# Nanobody variants against an Activator of Hsp90 ATPase homologue 1/2-like protein

The target was the Activator of Hsp90 ATPase homologue 1/2-like C-terminal domain-containing protein from unclassified Mycoplasmatota.

Target sequence: MMKYKVDLLIDAPIEDVFELYTTQEHFENWEIGLKRIESEVLDIFSKDSVSYLIFDNHGQEMKMKMTIKDKIEPDYLDVVYEVAGAYNRCKNKFFQENGQTLWVMDVEFVFDKDMGIPIERFIEKTKSGMDIFKHYVIEQQMKK

Starting nanobody, numbered sequentially along the chain: EVQLVESGGGLVQAGGSLRLSCVASGITHNLYIMAWYRQPPGNERDWVATIVFNITLYADSVKGRFTVSRDNAKNTLYLQMNSLEPEDTATYYCWDFQLDIWGQGTLVTVSS

Here is the predicted structure of the unmutated complex.
Amino acid sequence: MMKYKVDLLIDAPIEDVFELYTTQEHFENWEIGLKRIESEVLDIFSKDSVSYLIFDNHGQEMKMKMTIKDKIEPDYLDVVYEVAGAYNRCKNKFFQENGQTLWVMDVEFVFDKDMGIPIERFIEKTKSGMDIFKHYVIEQQMKK
Amino acid sequence: EVQLVESGGGLVQAGGSLRLSCVASGITHNLYIMAWYRQPPGNERDWVATIVFNITLYADSVKGRFTVSRDNAKNTLYLQMNSLEPEDTATYYCWDFQLDIWGQGTLVTVSS
Repeated sequence: MMKYKVDLLIDAPIEDVFELYTTQEHFENWEIGLKRIESEVLDIFSKDSVSYLIFDNHGQEMKMKMTIKDKIEPDYLDVVYEVAGAYNRCKNKFFQENGQTLWVMDVEFVFDKDMGIPIERFIEKTKSGMDIFKHYVIEQQMKK
Repeated sequence: EVQLVESGGGLVQAGGSLRLSCVASGITHNLYIMAWYRQPPGNERDWVATIVFNITLYADSVKGRFTVSRDNAKNTLYLQMNSLEPEDTATYYCWDFQLDIWGQGTLVTVSS
């Protein structure tokens, strides 16, 4: 089991950040490699919803199960991502900070087998993914 | 019976490039978590790179020089190795997480 925390400051109001993070159309635009989403619910970010994210990951379609464990507007999203033998839970917390948003992600990974991968590699990739969303938010703010 | 077979190893001069392949046969479902490891002569097997979830992770020693990819239709995992160094000399193995199986390995020798 691997646990860590990452944070990032985004130059946008909390309501704008949270809306962009929890809107399917935007998620499909910023999430690298996401091809489509398979779901039986209209709002894939509603509490207890289950959806399947289909990625093009280095030439292979990969199906990832996404479960929304909890959602509290405008400041909390608890998400679980799963593939066979691997579990990732991300508790996203958002704080209004002088016209900006502090995004704190508590991350947990559980693998059925030890892969010998240093935790630092996961932390770096999480930070990189958060930066992609931050950039997307700034781009959306410029279109207003 | 499921098998992983690596190929593409050989002798290359420092600064050169090689592309390794790992072909999975006998597989009846998609393999979502796969990795490359290497074993230098007389040393332990070291982690090189892993595809897991929607991300790819690399060991510090190969980051920026090695790239993992795969071909879904051929059940093949690739390792593109650029800017090779003598320290990259090793037998390279692919590994499937779900089945916990290894290939037989392919030898890469990088001369100075």

All structures and changes in binding described here were computed, and none was measured.

## Variant 1: F53R, W95K and F97E

With F53R in CDR2 and W95K and F97E in CDR3, the nanobody was predicted to bind far more weakly than the starting design. F53 had lain against a largely hydrophobic target patch including M64, V83 and F109. W95 and F97 had both met target K113 and M115, with F97 also reaching F111. The variant could not be placed reliably, plausibly because charges suited these surfaces less well than aromatic rings.

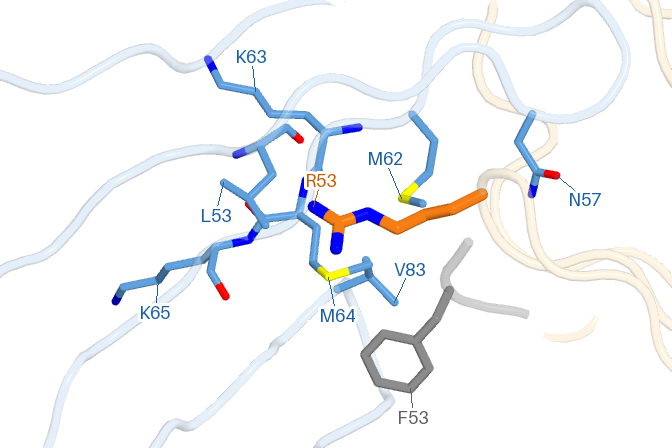
F53R overlaid on the earlier design's pose near target M62, M64 and V83, with the old side chain gray, the new one orange and target residues blue. Dashes in these pictures mark polar contacts in a single prediction; the description keeps to bonds found in a majority of the models.

## Variant 2: F53V and N54H

The CDR2 swaps F53V and N54H came out ahead in the prediction, and this variant became the incumbent. The smaller V53 gave up the phenylalanine's broad patch and rested against target F55. H54 kept the asparagine's contact with F55, left target M64 and formed a hydrogen bond to target E31. That bond may have helped offset the lost packing, although the swaps were not tested separately.

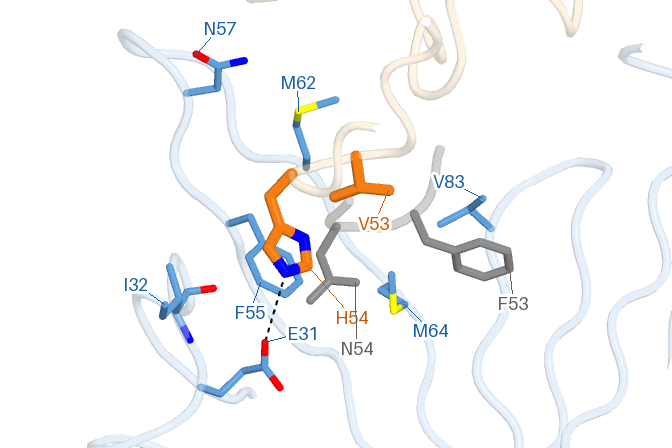
F53V and N54H with target E31, F55, M64 and V83.

## Variant 3: V53T and T56S

Combining V53T and T56S in CDR2 produced a variant that underperformed badly in silico. Residue 53 moved from target F55 to M64 and V83, while S56 retained the threonine's backbone hydrogen bond to target K125. Threonine resembles valine in shape but carries a hydroxyl, which may have been costly among nonpolar neighbours. The methyl group lost at position 56 could also have mattered.

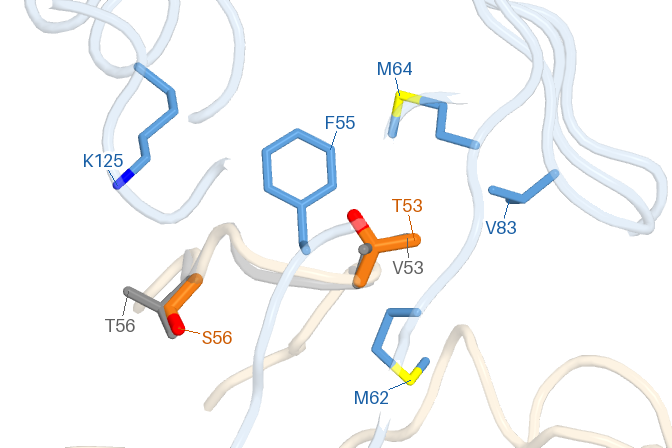
V53T and T56S with target F55, M64, V83 and K125.

## Variant 4: Q98R

The CDR3 swap Q98R left predicted binding essentially unchanged and was not retained. Glutamine had only grazed target A84 and K113, whereas arginine settled against A84, and binder V53 picked up target M62. The new charge found no salt-bridge partner, and the extra contact apparently added little.

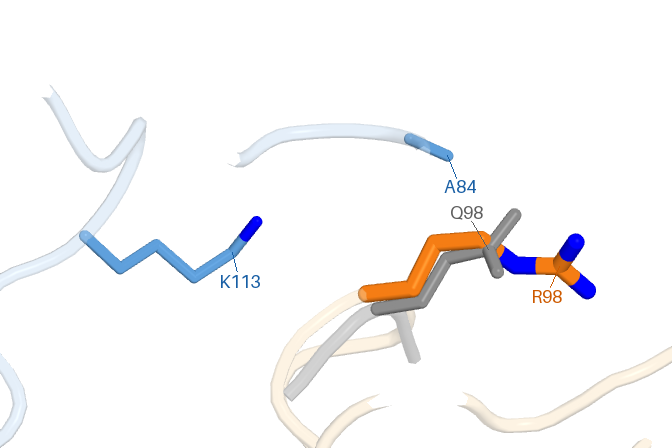
Q98R with target A84 and K113.

## Variant 5: L31S and D100E

L31S in CDR1 and D100E in CDR3 together fell far behind the incumbent in the prediction. Both leucine and serine at position 31 merely brushed target M62. The longer E100 added a salt bridge to target K113, which D100 had already touched. However, binder W95 lost target M115, and binder F97 lost target G85 and F111. The ion pair seemingly could not make up for the disturbed aromatic packing.

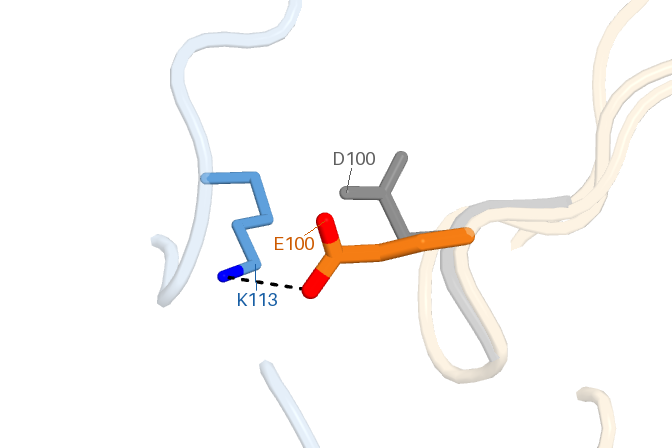
D100E with target K113.

## Variant 6: I55V, F97S and D100Y

A large loss of affinity was predicted for I55V in CDR2 combined with F97S and D100Y in CDR3. V55 still met target K125, and Y100 still met target K113. F97 had covered target G85, F111, D112, K113 and M115, but serine kept only a marginal contact with K113. Removing the ring was the likeliest cause, though it was not isolated, and new contacts from binder I33 and V53 did not rescue the variant.

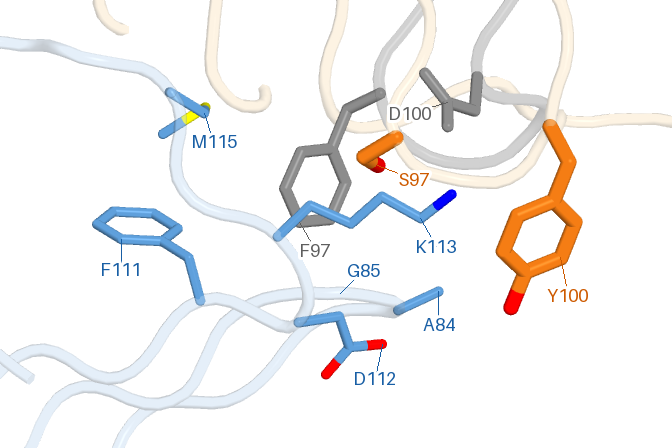
F97S and D100Y with target G85, F111, D112, K113 and M115.

## Variant 7: V52I

With the single CDR2 swap V52I, the nanobody was predicted to bind more tightly and became the new incumbent. V52 had made no persistent contact in the previous incumbent, whereas isoleucine reached target F111 and F122. Its additional carbon probably filled nonpolar space beside these rings. Framework residue N72 also gained a backbone hydrogen bond to target Q60.

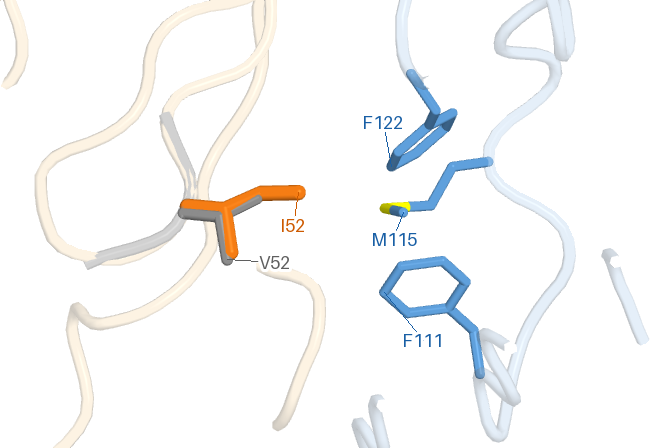
V52I with target F111, M115 and F122.

## Variant 8: T50E and D100F

The variant carrying T50E in CDR2 and D100F in CDR3 underperformed by a wide margin in silico. T50 had rested on target I117 and D100 on target K113, but no dependable binding mode emerged for their replacements. Placing a carboxylate beside the isoleucine and removing one beside the lysine could each have been unfavourable.

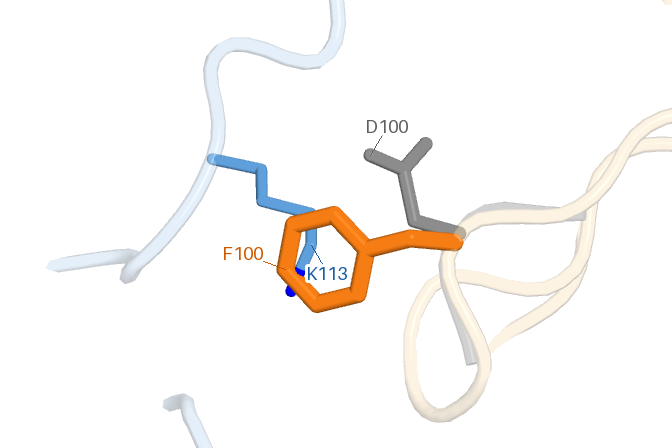
D100F overlaid on the earlier design's pose beside target K113.

## Variant 9: N30V, I55V and T56E

N30V in CDR1, together with I55V and T56E in CDR2, outperformed the incumbent in silico and replaced it. V30 lay against target Q60, where asparagine had made no lasting contact. V55 still touched target K125, and E56 preserved the backbone hydrogen bond to it. The acidic side chain may have suited the nearby lysine, but no salt bridge appeared.

Elsewhere, binder H54 gained a hydrogen bond to the backbone of target I32, and binder N72 rearranged its hydrogen bonding to engage target N57 and Q60. Binder I52 loosened from target F122. The gain could not be assigned to any one swap.

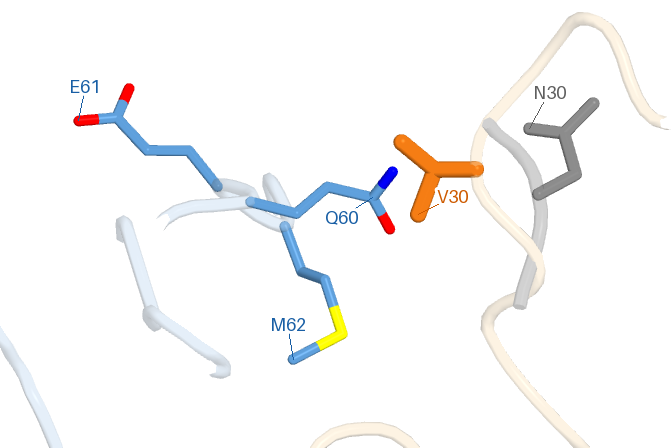
N30V with target Q60, E61 and M62.

## Variant 10: I52T, V53L and E56D

Much weaker binding was predicted after the CDR2 swaps I52T, V53L and E56D. In the incumbent, I52 skirted target M115 and F122, V53 sat against target F55, M62 and M64, and the E56 backbone bonded to target K125. The variant's placement was too uncertain to assign contacts. Added polarity at 52, altered branching at 53 and a shorter acid at 56 were all possible causes.

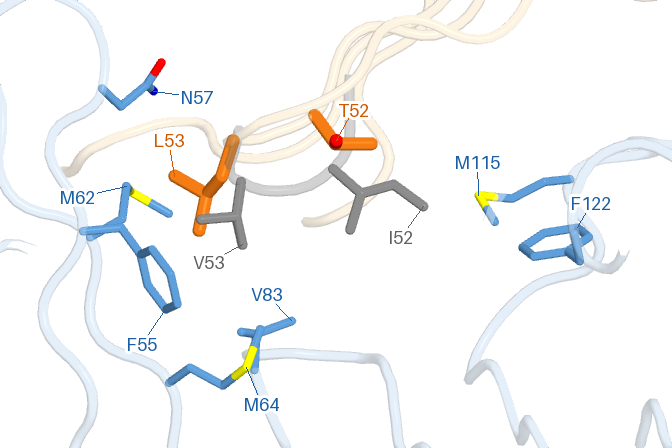
V53L and I52T with target F55, M62, M64, M115 and F122.

## Variant 11: V30Y, Y58E and D100S

V30Y in CDR1, Y58E in CDR2 and D100S in CDR3 came out behind in the prediction. Y30 extended from target Q60 to E61, E58 made a backbone hydrogen bond to target R121, which tyrosine had scarcely reached, and S100 stayed against target K113. Meanwhile, binder V53 lost target M62 and binder L57 lost target I117. These hydrophobic losses, or the missing charge at 100, may have outweighed the gains.

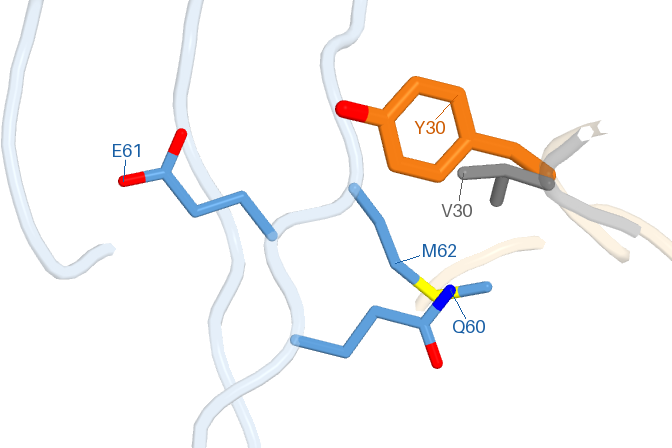
V30Y with target Q60, E61 and M62.

## Variant 12: V30N and H54W

Pairing the CDR1 reversion V30N with H54W in CDR2 gave far weaker predicted binding. N30 exchanged valine's contact with target Q60 for a hydrogen bond to the backbone of target E61. W54 stayed against target F55 but lacked histidine's bond to the backbone of target I32, and binder N72 lost its bonds to target N57 and Q60. Because earlier incumbents had tolerated N30, the bulky tryptophan was the stronger suspect.

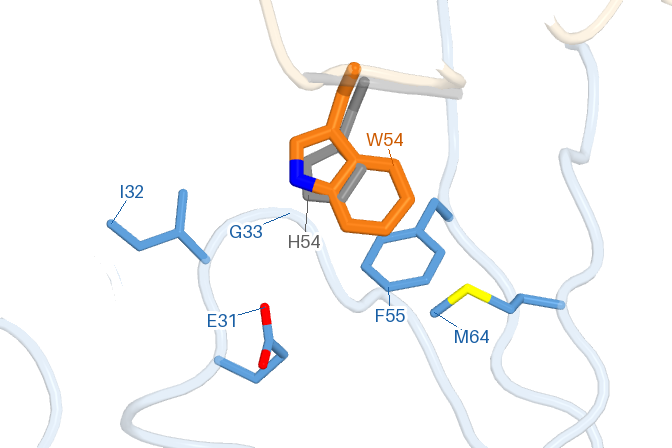
H54W with target E31, I32 and F55.

## Variant 13: I52V

On its own, the CDR2 reversion I52V was predicted to bind more weakly. Isoleucine had only lightly touched target M115 and F122, but valine held no consistent contact, and binder W95 lost target K113. The result agreed with variant 7 and suggested that the larger side chain contributed more than its sparse contacts implied, perhaps by supporting neighbouring residues.

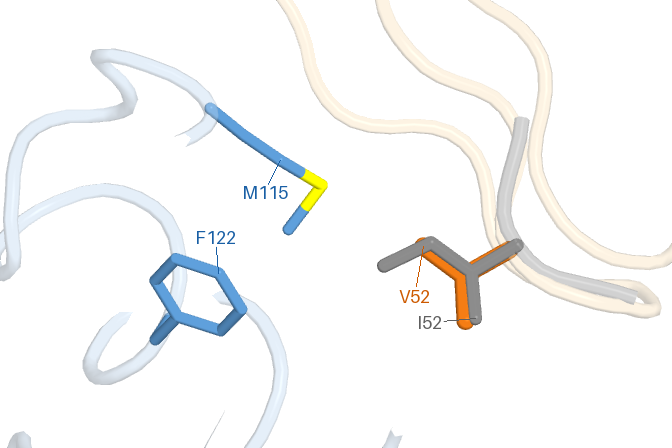
I52V with target M115 and F122.

## Variant 14: V53I and L57F

The prediction placed the CDR2 pair V53I and L57F about level with the incumbent, which was kept. I53 maintained valine's contacts with target F55, M62 and M64 and added V83. F57 met the same target residues as leucine: I117, R121, F122 and K125. Both sites appeared to accept these larger hydrophobic groups, with no net benefit.

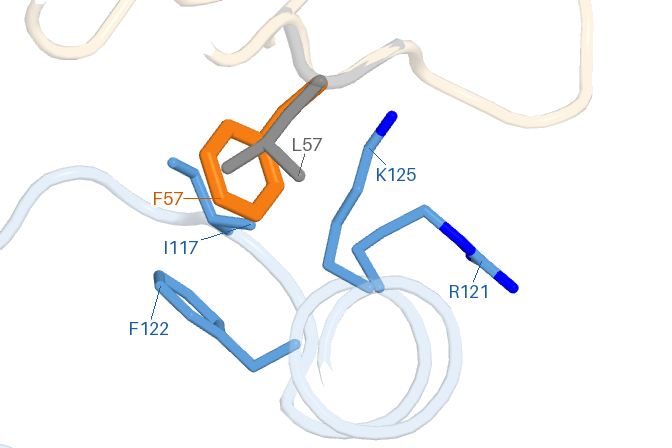
L57F with target I117, R121, F122 and K125.

## Variant 15: Y32I

Y32I in CDR1 made no appreciable difference in silico and was not adopted. Isoleucine preserved tyrosine's contacts with target M62 and V83 but lost target K63, including a hydrogen bond to its backbone. Binder V30 and the N72 hydrogen bond also disengaged from target Q60. Nonpolar contact therefore seemed sufficient at position 32.

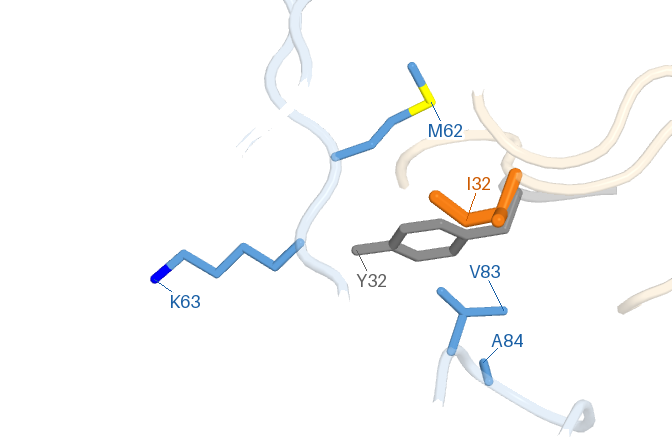
Y32I with target M62, K63 and V83.

## Variant 16: Y32I and V55L

Y32I in CDR1 with V55L in CDR2 was predicted to bind about as tightly as the incumbent, which stayed in place. Binder I32 again kept target M62 and V83 while losing K63. Unlike valine, L55 had no stable contact with target K125, and binder L57 lost target I117. Comparison with variant 15 suggested that these further losses cost little.

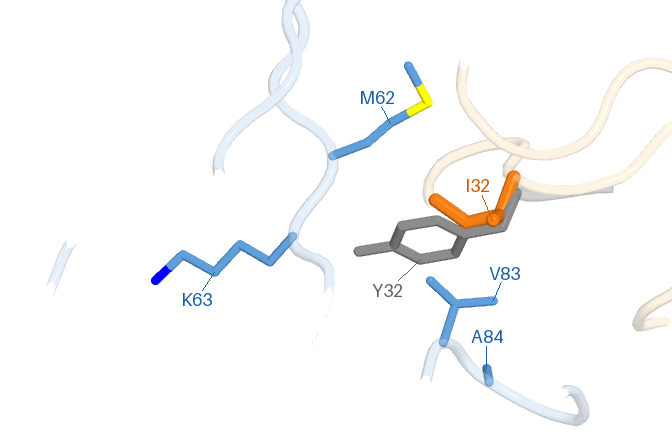
Y32I with target M62, K63, V83 and A84.

## The best design and the target's preferences

Variant 9 was the best overall. It carried N30V, V52I, F53V, N54H, I55V and T56E, was predicted to bind far more tightly than the starting nanobody, and had a confidently modelled interface.

Final sequence: EVQLVESGGGLVQAGGSLRLSCVASGITHVLYIMAWYRQPPGNERDWVATIIVHVELYADSVKGRFTVSRDNAKNTLYLQMNSLEPEDTATYYCWDFQLDIWGQGTLVTVSS

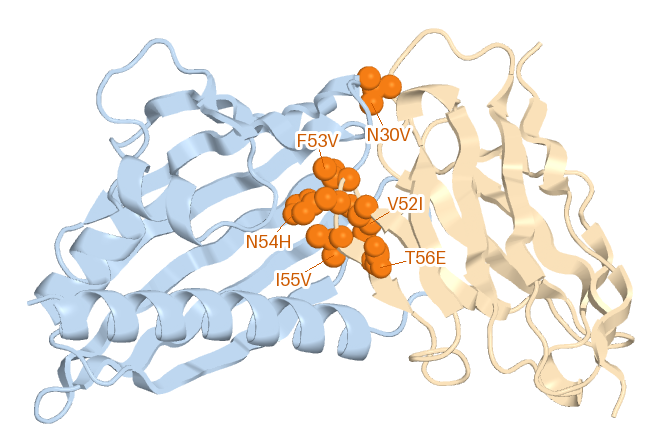
The whole final complex, with the target pale blue, the binder pale orange and side chains differing from the start shown as orange spheres.

The predictions favoured a largely hydrophobic interface supported by hydrogen bonds. In CDR2, they preferred isoleucine to valine at 52, the only gain traced to a single swap. The best combinations placed valine or isoleucine at 53 against target F55, M62 and M64, and histidine at 54, within bonding reach of target E31 or the I32 backbone. V30 and E56 belonged to a favoured combination, while positions 32, 55 and 57 tolerated the alternative hydrophobic residues tried.

In CDR3, the predictions favoured keeping the aromatic W95 and F97 over the target's F111–M115 stretch, with D100 beside target K113. Every replacement at these positions underperformed, though always alongside other swaps. Unaltered framework residues completed the modelled interface: Y37 bonded to the backbone of target M115, W47 covered target I117 and P118, and binder D60 and K63 formed salt bridges with target R121 and E124, respectively.

The predictions disfavoured combinations that put charge at 50, 53, 95 or 97, a hydroxyl at 52, 53 or 97, or tryptophan at 54, as well as those that gained a polar contact at the expense of established hydrophobic packing.